Interviewer: The target is the transcriptional regulator MraZ from Bacteroidota, and the starting binder is a small helical protein of 77 residues, which serves as the first template.
Target sequence: MAIIGTYECKIDAKGRVLVPASLKKQLPGIGDGFVLKRSVFESCLELWPMAEWDKMMSKIGKLNPFDKKNDAFIRRFMAGVKNVEIDDAGRLLIAKDLIDFAQISKDLVFSSKVNIMEIWDKKLYEATLEVDDFDFGELAQDVMSNISFDE
Starting binder sequence: SIEELEDMIIAAMAMILQLEVQLDYLRALLEEMRRNGGGSDREQREVERMIRMVRRMLRAARRMRRRLERELARAQQ

The predicted pose of the binder on its target:
């Protein structure tokens, strides 16, 4: 089942976040762990259930490793990748380099994105929403409309 | 700039692969819904709509990558 919802949380000084029970219930394969990484697209983090990460690694493994573009892509995509778990107390530890990348101060948001979760600084996330309600529609139309510009 | 084009190509590659994984996820979800007696018609139509959207985005992302690669090649001449 797709993960649904947006969840506001607080991060402590050590980088720990209590994951809401309602989110934990929706996370597939919670006992198998997760991958936490930098987004290539945005100033946020991606939390991948291990099953979905394994699918991504399978696709990356099919890339020709001697192609310089693939090599550069893989290096950038894998930068800062961490294996993480939700501990018995329900907490997720976010490494400091990832906190710094996403500019997370005190409040953060888990937001679903089809098969994964994004983790945002709350203020940055709210700024995205003010634009996203309008820009998502325009961005989707631009992606589809820009098909005519690829000639 | 060449650096900007390279950054955009990397982003396009990431988008393409992520959309492919999302498409695989949604197709598996739809197959499970159909196997379990079809789920609700509304739920199936929503997943089918998401699949169509992801496919369109994937086609667009692939075209964008090809355009960016052509532009990079021109800039390197």
Structures and outcomes alike are computed, not measured: the effect of each replacement is inferred from how a structure prediction model scores the interface. The first trial pairs V21W with R70Y. What happens?

Designer: Predicted binding is greatly reduced, and the template stays as it is. V21, on the binder's first helix, lies against K55, M56 and K59 of the target. R70, on the second helix, has no steady target contact. The pair has no confident predicted placement, so there are no new contacts to read. Tryptophan is much bulkier than valine and may not fit there, but the trial doesn't separate the two replacements.

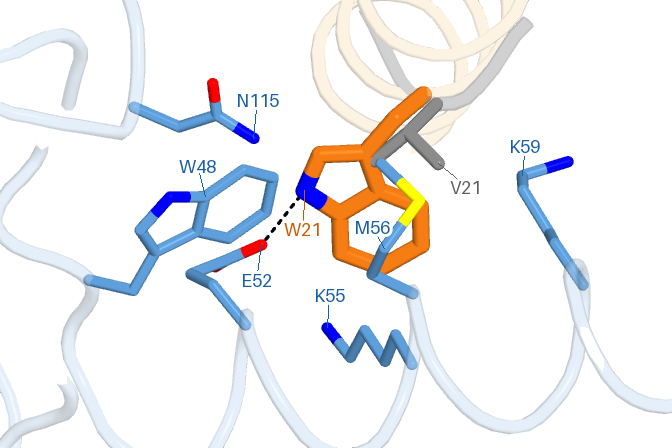
V21W on the binder, old side chain gray and new one orange, with target residues W48, E52, K55, M56, K59 and N115 in blue. Dashes in these pictures mark polar contacts in a single prediction; only those that persist from model to model count as bonds in the text.

Interviewer: The second trial combines I10L and M57E. How do they fare?

Designer: Predicted binding is unchanged, so neither is carried forward. I10, on the first helix, touches the target's A72, F73 and R76; L10 keeps A72 and F73 but loses R76. M57, on the second helix, has no steady target contact, and neither does E57. Leucine is about as large and greasy as isoleucine, which probably explains the tolerance at position 10.

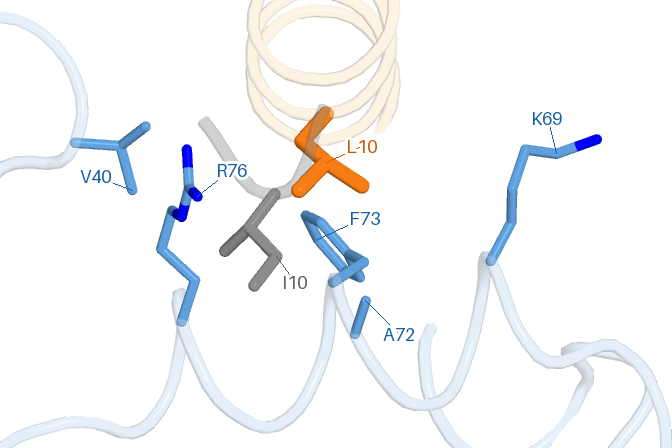
I10L on the binder, with target residues V40, K69, A72, F73 and R76.

Interviewer: Next is E20D, alone. Does shortening that acid matter?

Designer: Predicted affinity is about the same, and the template stands. E20, on the first helix, rests against the target's K59. D20 does too, and is also modelled in a salt bridge with it. Both side chains carry a negative charge that suits a lysine, so the swap likely changes little.

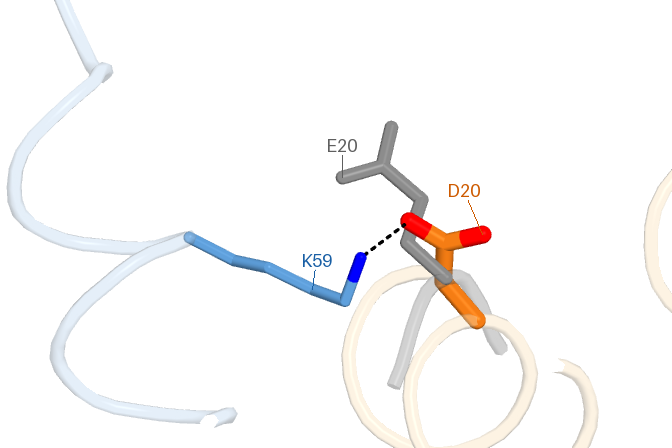
E20D on the binder, with target residue K59.

Interviewer: The fourth trial makes two replacements on the second helix, R63Y and R67N.

Designer: There is no real change in predicted binding, and the template is kept. R63 forms a salt bridge with the target's D150, which Y63 cannot replace. R67 has no steady contact before or after. Since the bridge disappears at no visible cost, it probably contributes little to the prediction.

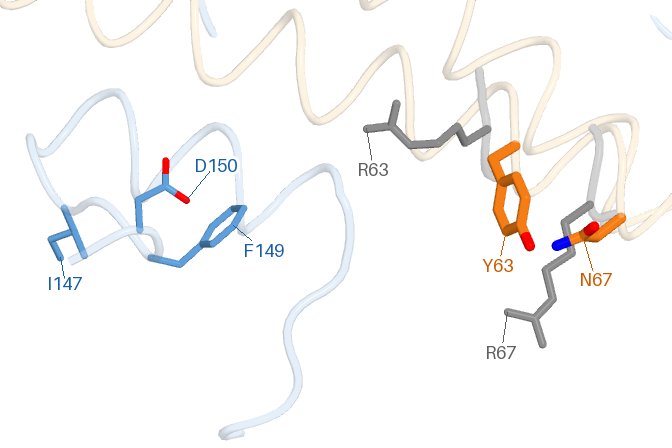
R63Y and R67N on the binder, with target residues I147, F149 and D150.

Interviewer: R56L and A60I come together in the fifth trial, also on the second helix. What do they do?

Designer: Predicted binding is again unchanged, and neither is adopted. Position 56 has no steady target contact with either residue. A60 has none, while the larger I60 reaches the target's M144. Elsewhere, the binder's Q18 picks up a hydrogen bond to E46. The contacts don't explain why these additions bring no gain.

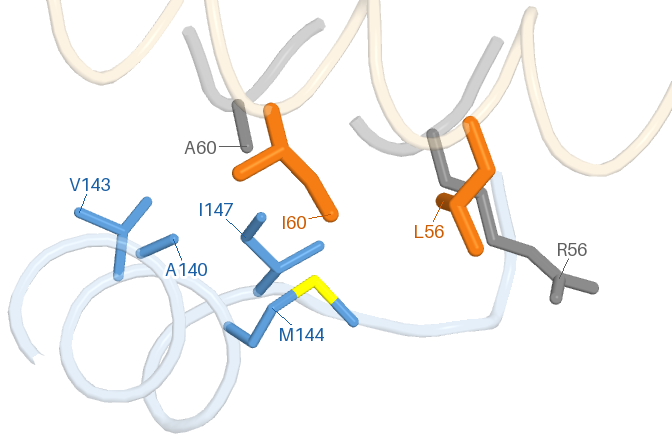
R56L and A60I on the binder, with target residues A140, V143, M144 and I147.

Interviewer: Then D7L, which removes a charge from the first helix.

Designer: Predicted affinity holds steady, and the template remains. D7 makes a salt bridge with the target's R76. L7 loses that bridge but still lies against R76, while the binder's M8 gains contacts with V143 and I147, and Q18 gains a hydrogen bond to E46. Those new contacts may offset the lost charge pairing.

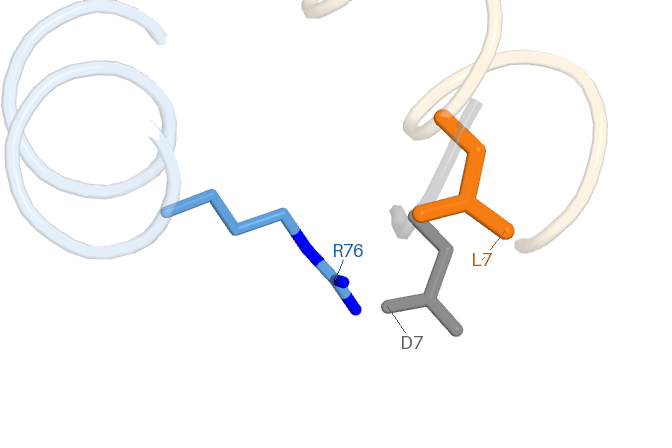
D7L on the binder, with target residue R76.

Interviewer: The seventh trial pairs L17R with D24N, both on the first helix.

Designer: A large predicted loss, so the template is unchanged. L17 sits against the target's M56 and F73, both nonpolar, and D24 forms a salt bridge with K59. With both replaced, no trustworthy placement emerges. Arginine puts a charge where a greasy side chain was, and asparagine gives up the charge that pairs with K59. Either could hurt, and the trial can't say which does.

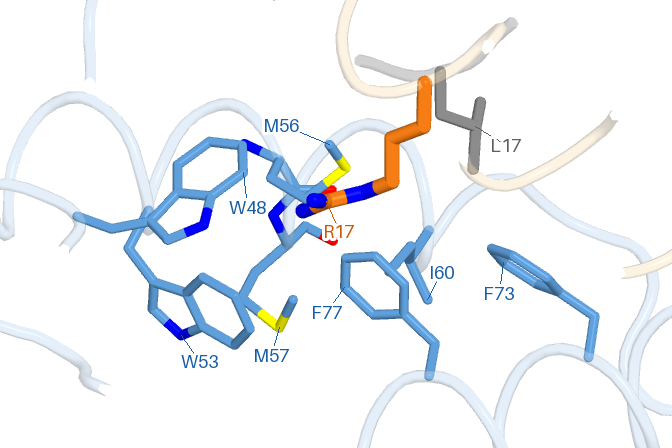
L17R laid onto the earlier design's pose, with target residues W48, W53, M56, M57, I60, F73 and F77.

Interviewer: What about R65Y, a single replacement on the second helix?

Designer: It is predicted to bind more tightly, and R65Y joins the template. The direct contacts hardly account for it: R65 only grazes the target's N70, and Y65 only grazes K69. Elsewhere, Q18 gains a hydrogen bond to E46 and a contact with M56, and M53 reaches F136. The gain belongs to this replacement, but its cause stays unclear.

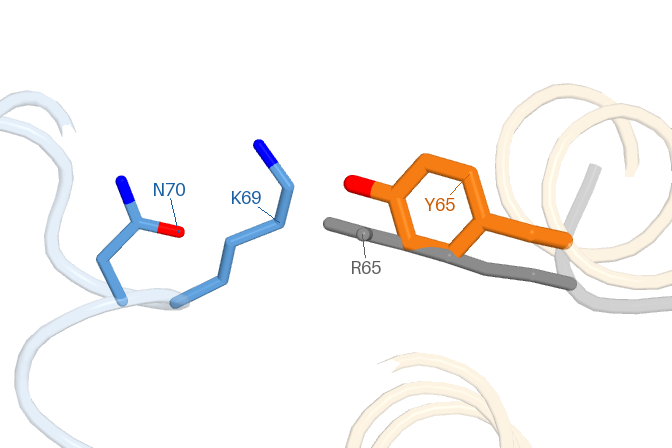
R65Y on the binder, with target residues K69 and N70.

Interviewer: On that new template, the ninth trial tests D7K with L17H.

Designer: Predicted affinity drops sharply, and neither is kept. D7 pairs with the target's R76, and L17 contacts M56 and F73. The model finds no confident pose for the double replacement. Lysine would set a positive charge near R76, and histidine is more polar than leucine beside nonpolar neighbors. D7L was tolerated earlier, but that doesn't clear D7K, so the blame can't be assigned.

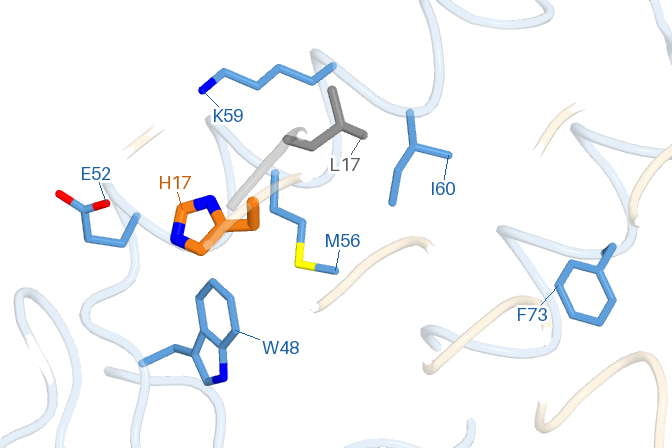
L17H on the binder, with target residues W48, E52, M56, K59, I60 and F73.

Interviewer: The tenth trial joins A14R and D24E, again on the first helix.

Designer: Predicted binding is reduced, and the template stays. A14 is a small residue against the target's V40, F41 and F73. R14 keeps V40 and F73, loses F41 and gains a salt bridge with E46. E24 keeps the bridge to K59 that D24 had. Nearby, M15 loses F41, and Q18 loses both its hydrogen bond to E46 and its contact with M56. A long charged side chain may crowd this largely nonpolar patch, though the pair was tested only together.

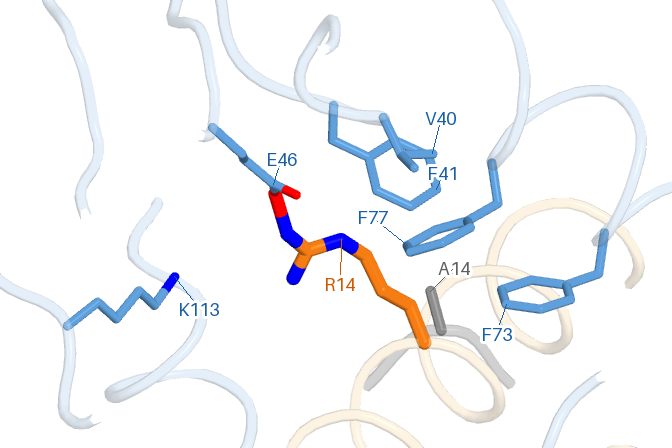
A14R on the binder, with target residues V40, F41, E46, F73, F77 and K113.

Interviewer: Now M13E and Y25I, at two contact positions on the first helix.

Designer: Predicted binding is far weaker, and the template is retained. M13 lies against the target's N70 and F73, while Y25 covers A2, V114 and N115. The pair leaves no confident pose to inspect. Glutamate brings charge to a position facing F73, and isoleucine lacks tyrosine's ring and hydroxyl. Either change could contribute.

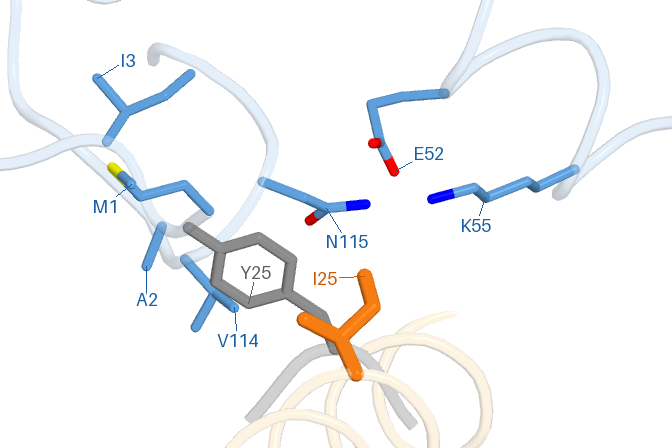
Y25I on the binder, with target residues M1, A2, I3, E52, K55, V114 and N115.

Interviewer: The twelfth trial puts in A11Q and M15R, two more polar side chains on that helix.

Designer: This is a predicted gain, and both enter the template. A11 brushes the target's V40 and F41; Q11 does the same and also reaches R76. R15 keeps the contact with F41 that M15 had. On the second helix, M53 loses F136 and M57 loses G137. Long polar side chains may suit these positions because they can touch F41 and still meet water, but the two replacements share the credit.

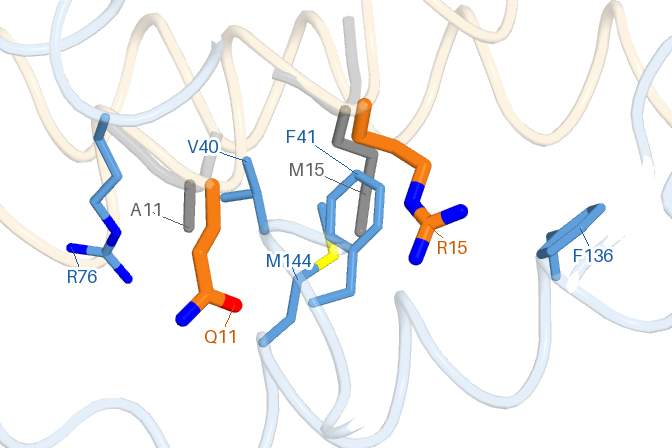
A11Q and M15R on the binder, with target residues V40, F41, R76, F136 and M144.

Interviewer: Q18M comes with V54T in the next trial. Which way does it go?

Designer: Predicted affinity increases, and both become part of the template. Q18, on the first helix, contacts the target's W48 and has a hydrogen bond to E46. M18 gives up that bond but lies against F41, W48, M56 and F77. Position 54, on the second helix, has no steady contact either way. Q11 also gains F41, Q22 gains N115, and M50 gains V114. Methionine's nonpolar chain likely suits this greasy surface better than glutamine, though V54T was never tested alone.

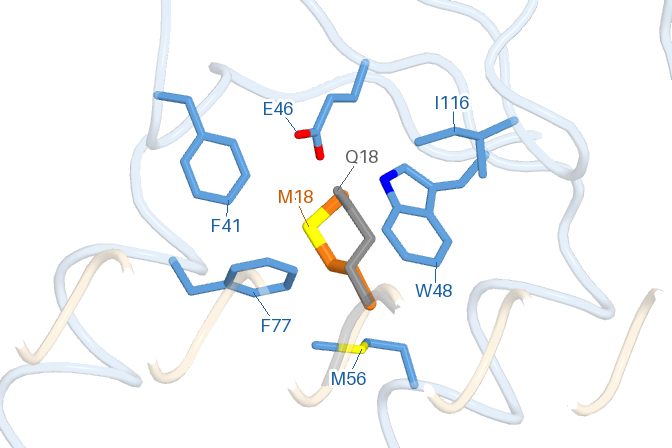
Q18M on the binder, with target residues F41, E46, W48, M56, F77 and I116.

Interviewer: The fourteenth trial revisits two positions with R15S and Y25R.

Designer: The pair is predicted to bind more weakly, and the template holds. S15 is left with only a faint touch on the target's F41. Y25 has a hydrogen bond to the backbone of M1 and contacts A2, E52, V114 and N115. R25 forms a salt bridge with E52 and keeps N115, but it loses M1, A2 and V114 and sits near the like-charged K55. Nearby contacts shift both ways. The new bridge probably doesn't repay what tyrosine provided, though R15S may share the loss.

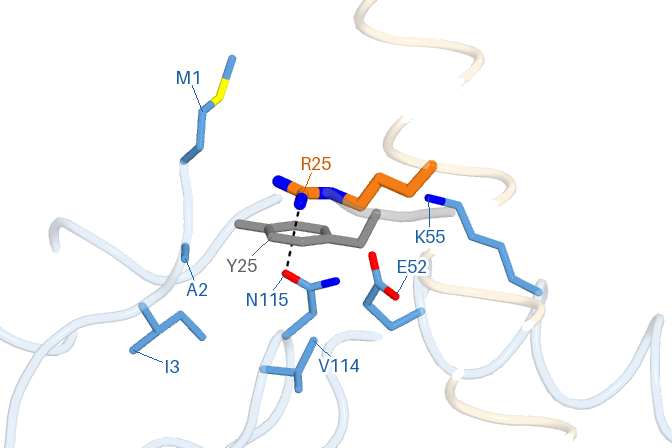
Y25R on the binder, with target residues M1, A2, I3, E52, K55, V114 and N115.

Interviewer: Then E71D, alone, near the end of the second helix.

Designer: Predicted binding is unchanged, and the template remains. E71 touches the target's F149; the shorter D71 has no steady contact. Losing that contact without penalty suggests it matters little.

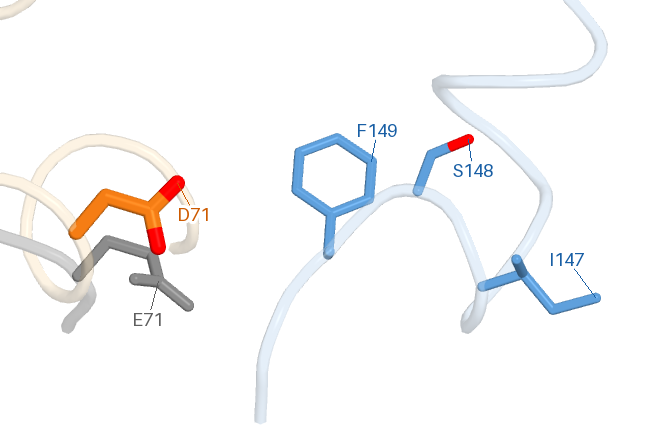
E71D on the binder, with target residues I147, S148 and F149.

Interviewer: The sixteenth trial combines V21D with L29F.

Designer: A large predicted loss, and the template is kept. V21 contacts the target's K55, M56 and K59. D21 gains a salt bridge with K59 and a hydrogen bond to N115, but loses K55 and sits near the like-charged E52. F29 keeps M1 but loses the A2 contact that L29 had. M18 also loses M56. A charge in place of a greasy side chain, close to E52, is a plausible cause, but L29F came along with it.

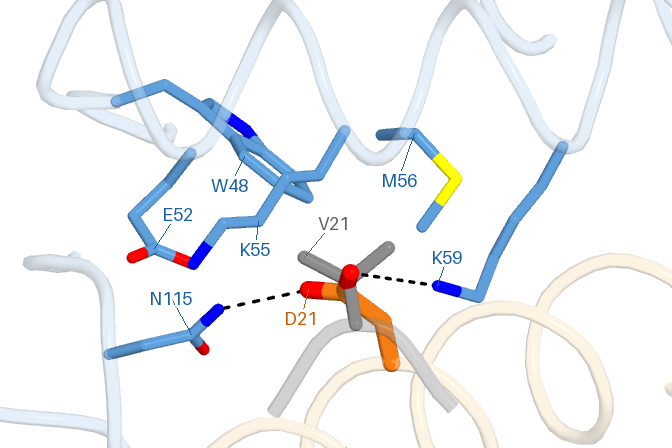
V21D on the binder, with target residues W48, E52, K55, M56, K59 and N115.

Interviewer: Position 71 returns with E71Y. Does a large ring help?

Designer: Predicted affinity stays level, so the template is unaltered. Y71 keeps the target's F149 and adds M144. M8 gains F136, L139 and A140, while A14 loses V40 and F73. The added contacts at the edge may simply be balanced by those lost at A14.

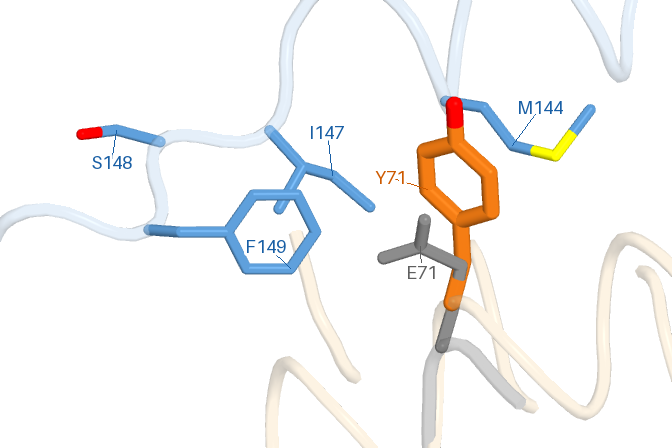
E71Y on the binder, with target residues M144, I147, S148 and F149.

Interviewer: L29F also returns, this time with Q22R.

Designer: Predicted binding is unchanged, and neither is carried forward. R22 keeps the contacts Q22 had with the target's V114 and N115. F29 again keeps M1 and loses A2, and A14 loses V40. Since L29F is tolerated here, V21D becomes the likelier source of the earlier large loss.

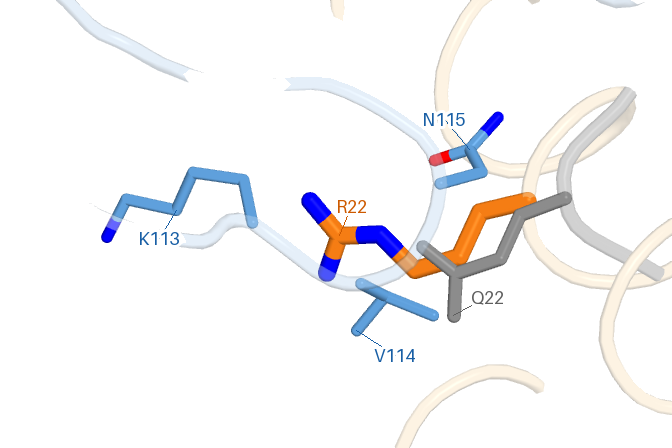
Q22R on the binder, with target residues K113, V114 and N115.

Interviewer: And E69K, which reverses a charge on the second helix?

Designer: There is no predicted change, and the template stands. The binder's E69 forms a salt bridge with the target's K69. The replacement puts two lysines near each other, and A14 loses V40. Like charges should repel, so the flat result suggests this pairing has little weight in the prediction.

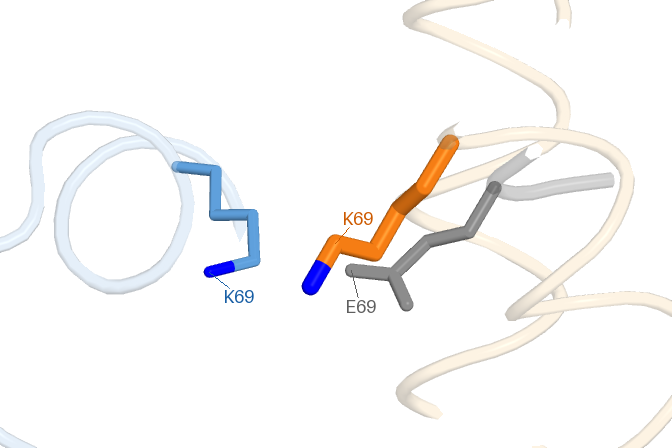
E69K on the binder, with target residue K69.

Interviewer: Which design stands as the best overall?

Designer: The template from the Q18M and V54T trial. It carries R65Y, A11Q, M15R, Q18M and V54T, and its predicted affinity is far higher than the starting design's.
Final binder sequence: SIEELEDMIIQAMARILMLEVQLDYLRALLEEMRRNGGGSDREQREVERMIRMTRRMLRAARRMYRRLERELARAQQ

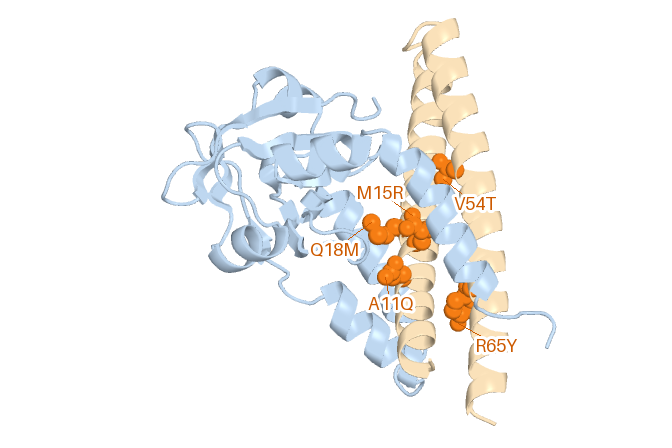
The whole final complex, target pale blue and binder pale orange, with side chains that differ from the start as orange spheres.

Interviewer: So what does this target want from a binder?

Designer: The predictions favor a first helix that carries most of the interface. Its core should be nonpolar: L17 against the target's M56 and F73, M18 against F41, W48, M56 and F77, and V21 against M56 and the neighboring lysines. I10 can be leucine. A14 seems best kept small, and M13 nonpolar, though each was tested only alongside another replacement.

Around that core, acids at 20 and 24 suit K59; aspartate and glutamate both work at 20. Long polar side chains at 11 and 15 are favored as a pair. Y25 looks worth keeping, since both trials that replace it lose, though never alone.

The second helix is more forgiving. Tyrosine at 65 is favored, for reasons the contacts leave open, while positions 63, 69 and 71 tolerate change. What to avoid is charge at 17 or 21, tryptophan at 21, and probably histidine at 17. The evidence is firmest against aspartate at 21; the other cautions come from paired replacements. A new salt bridge doesn't reliably make up for lost nonpolar contact here.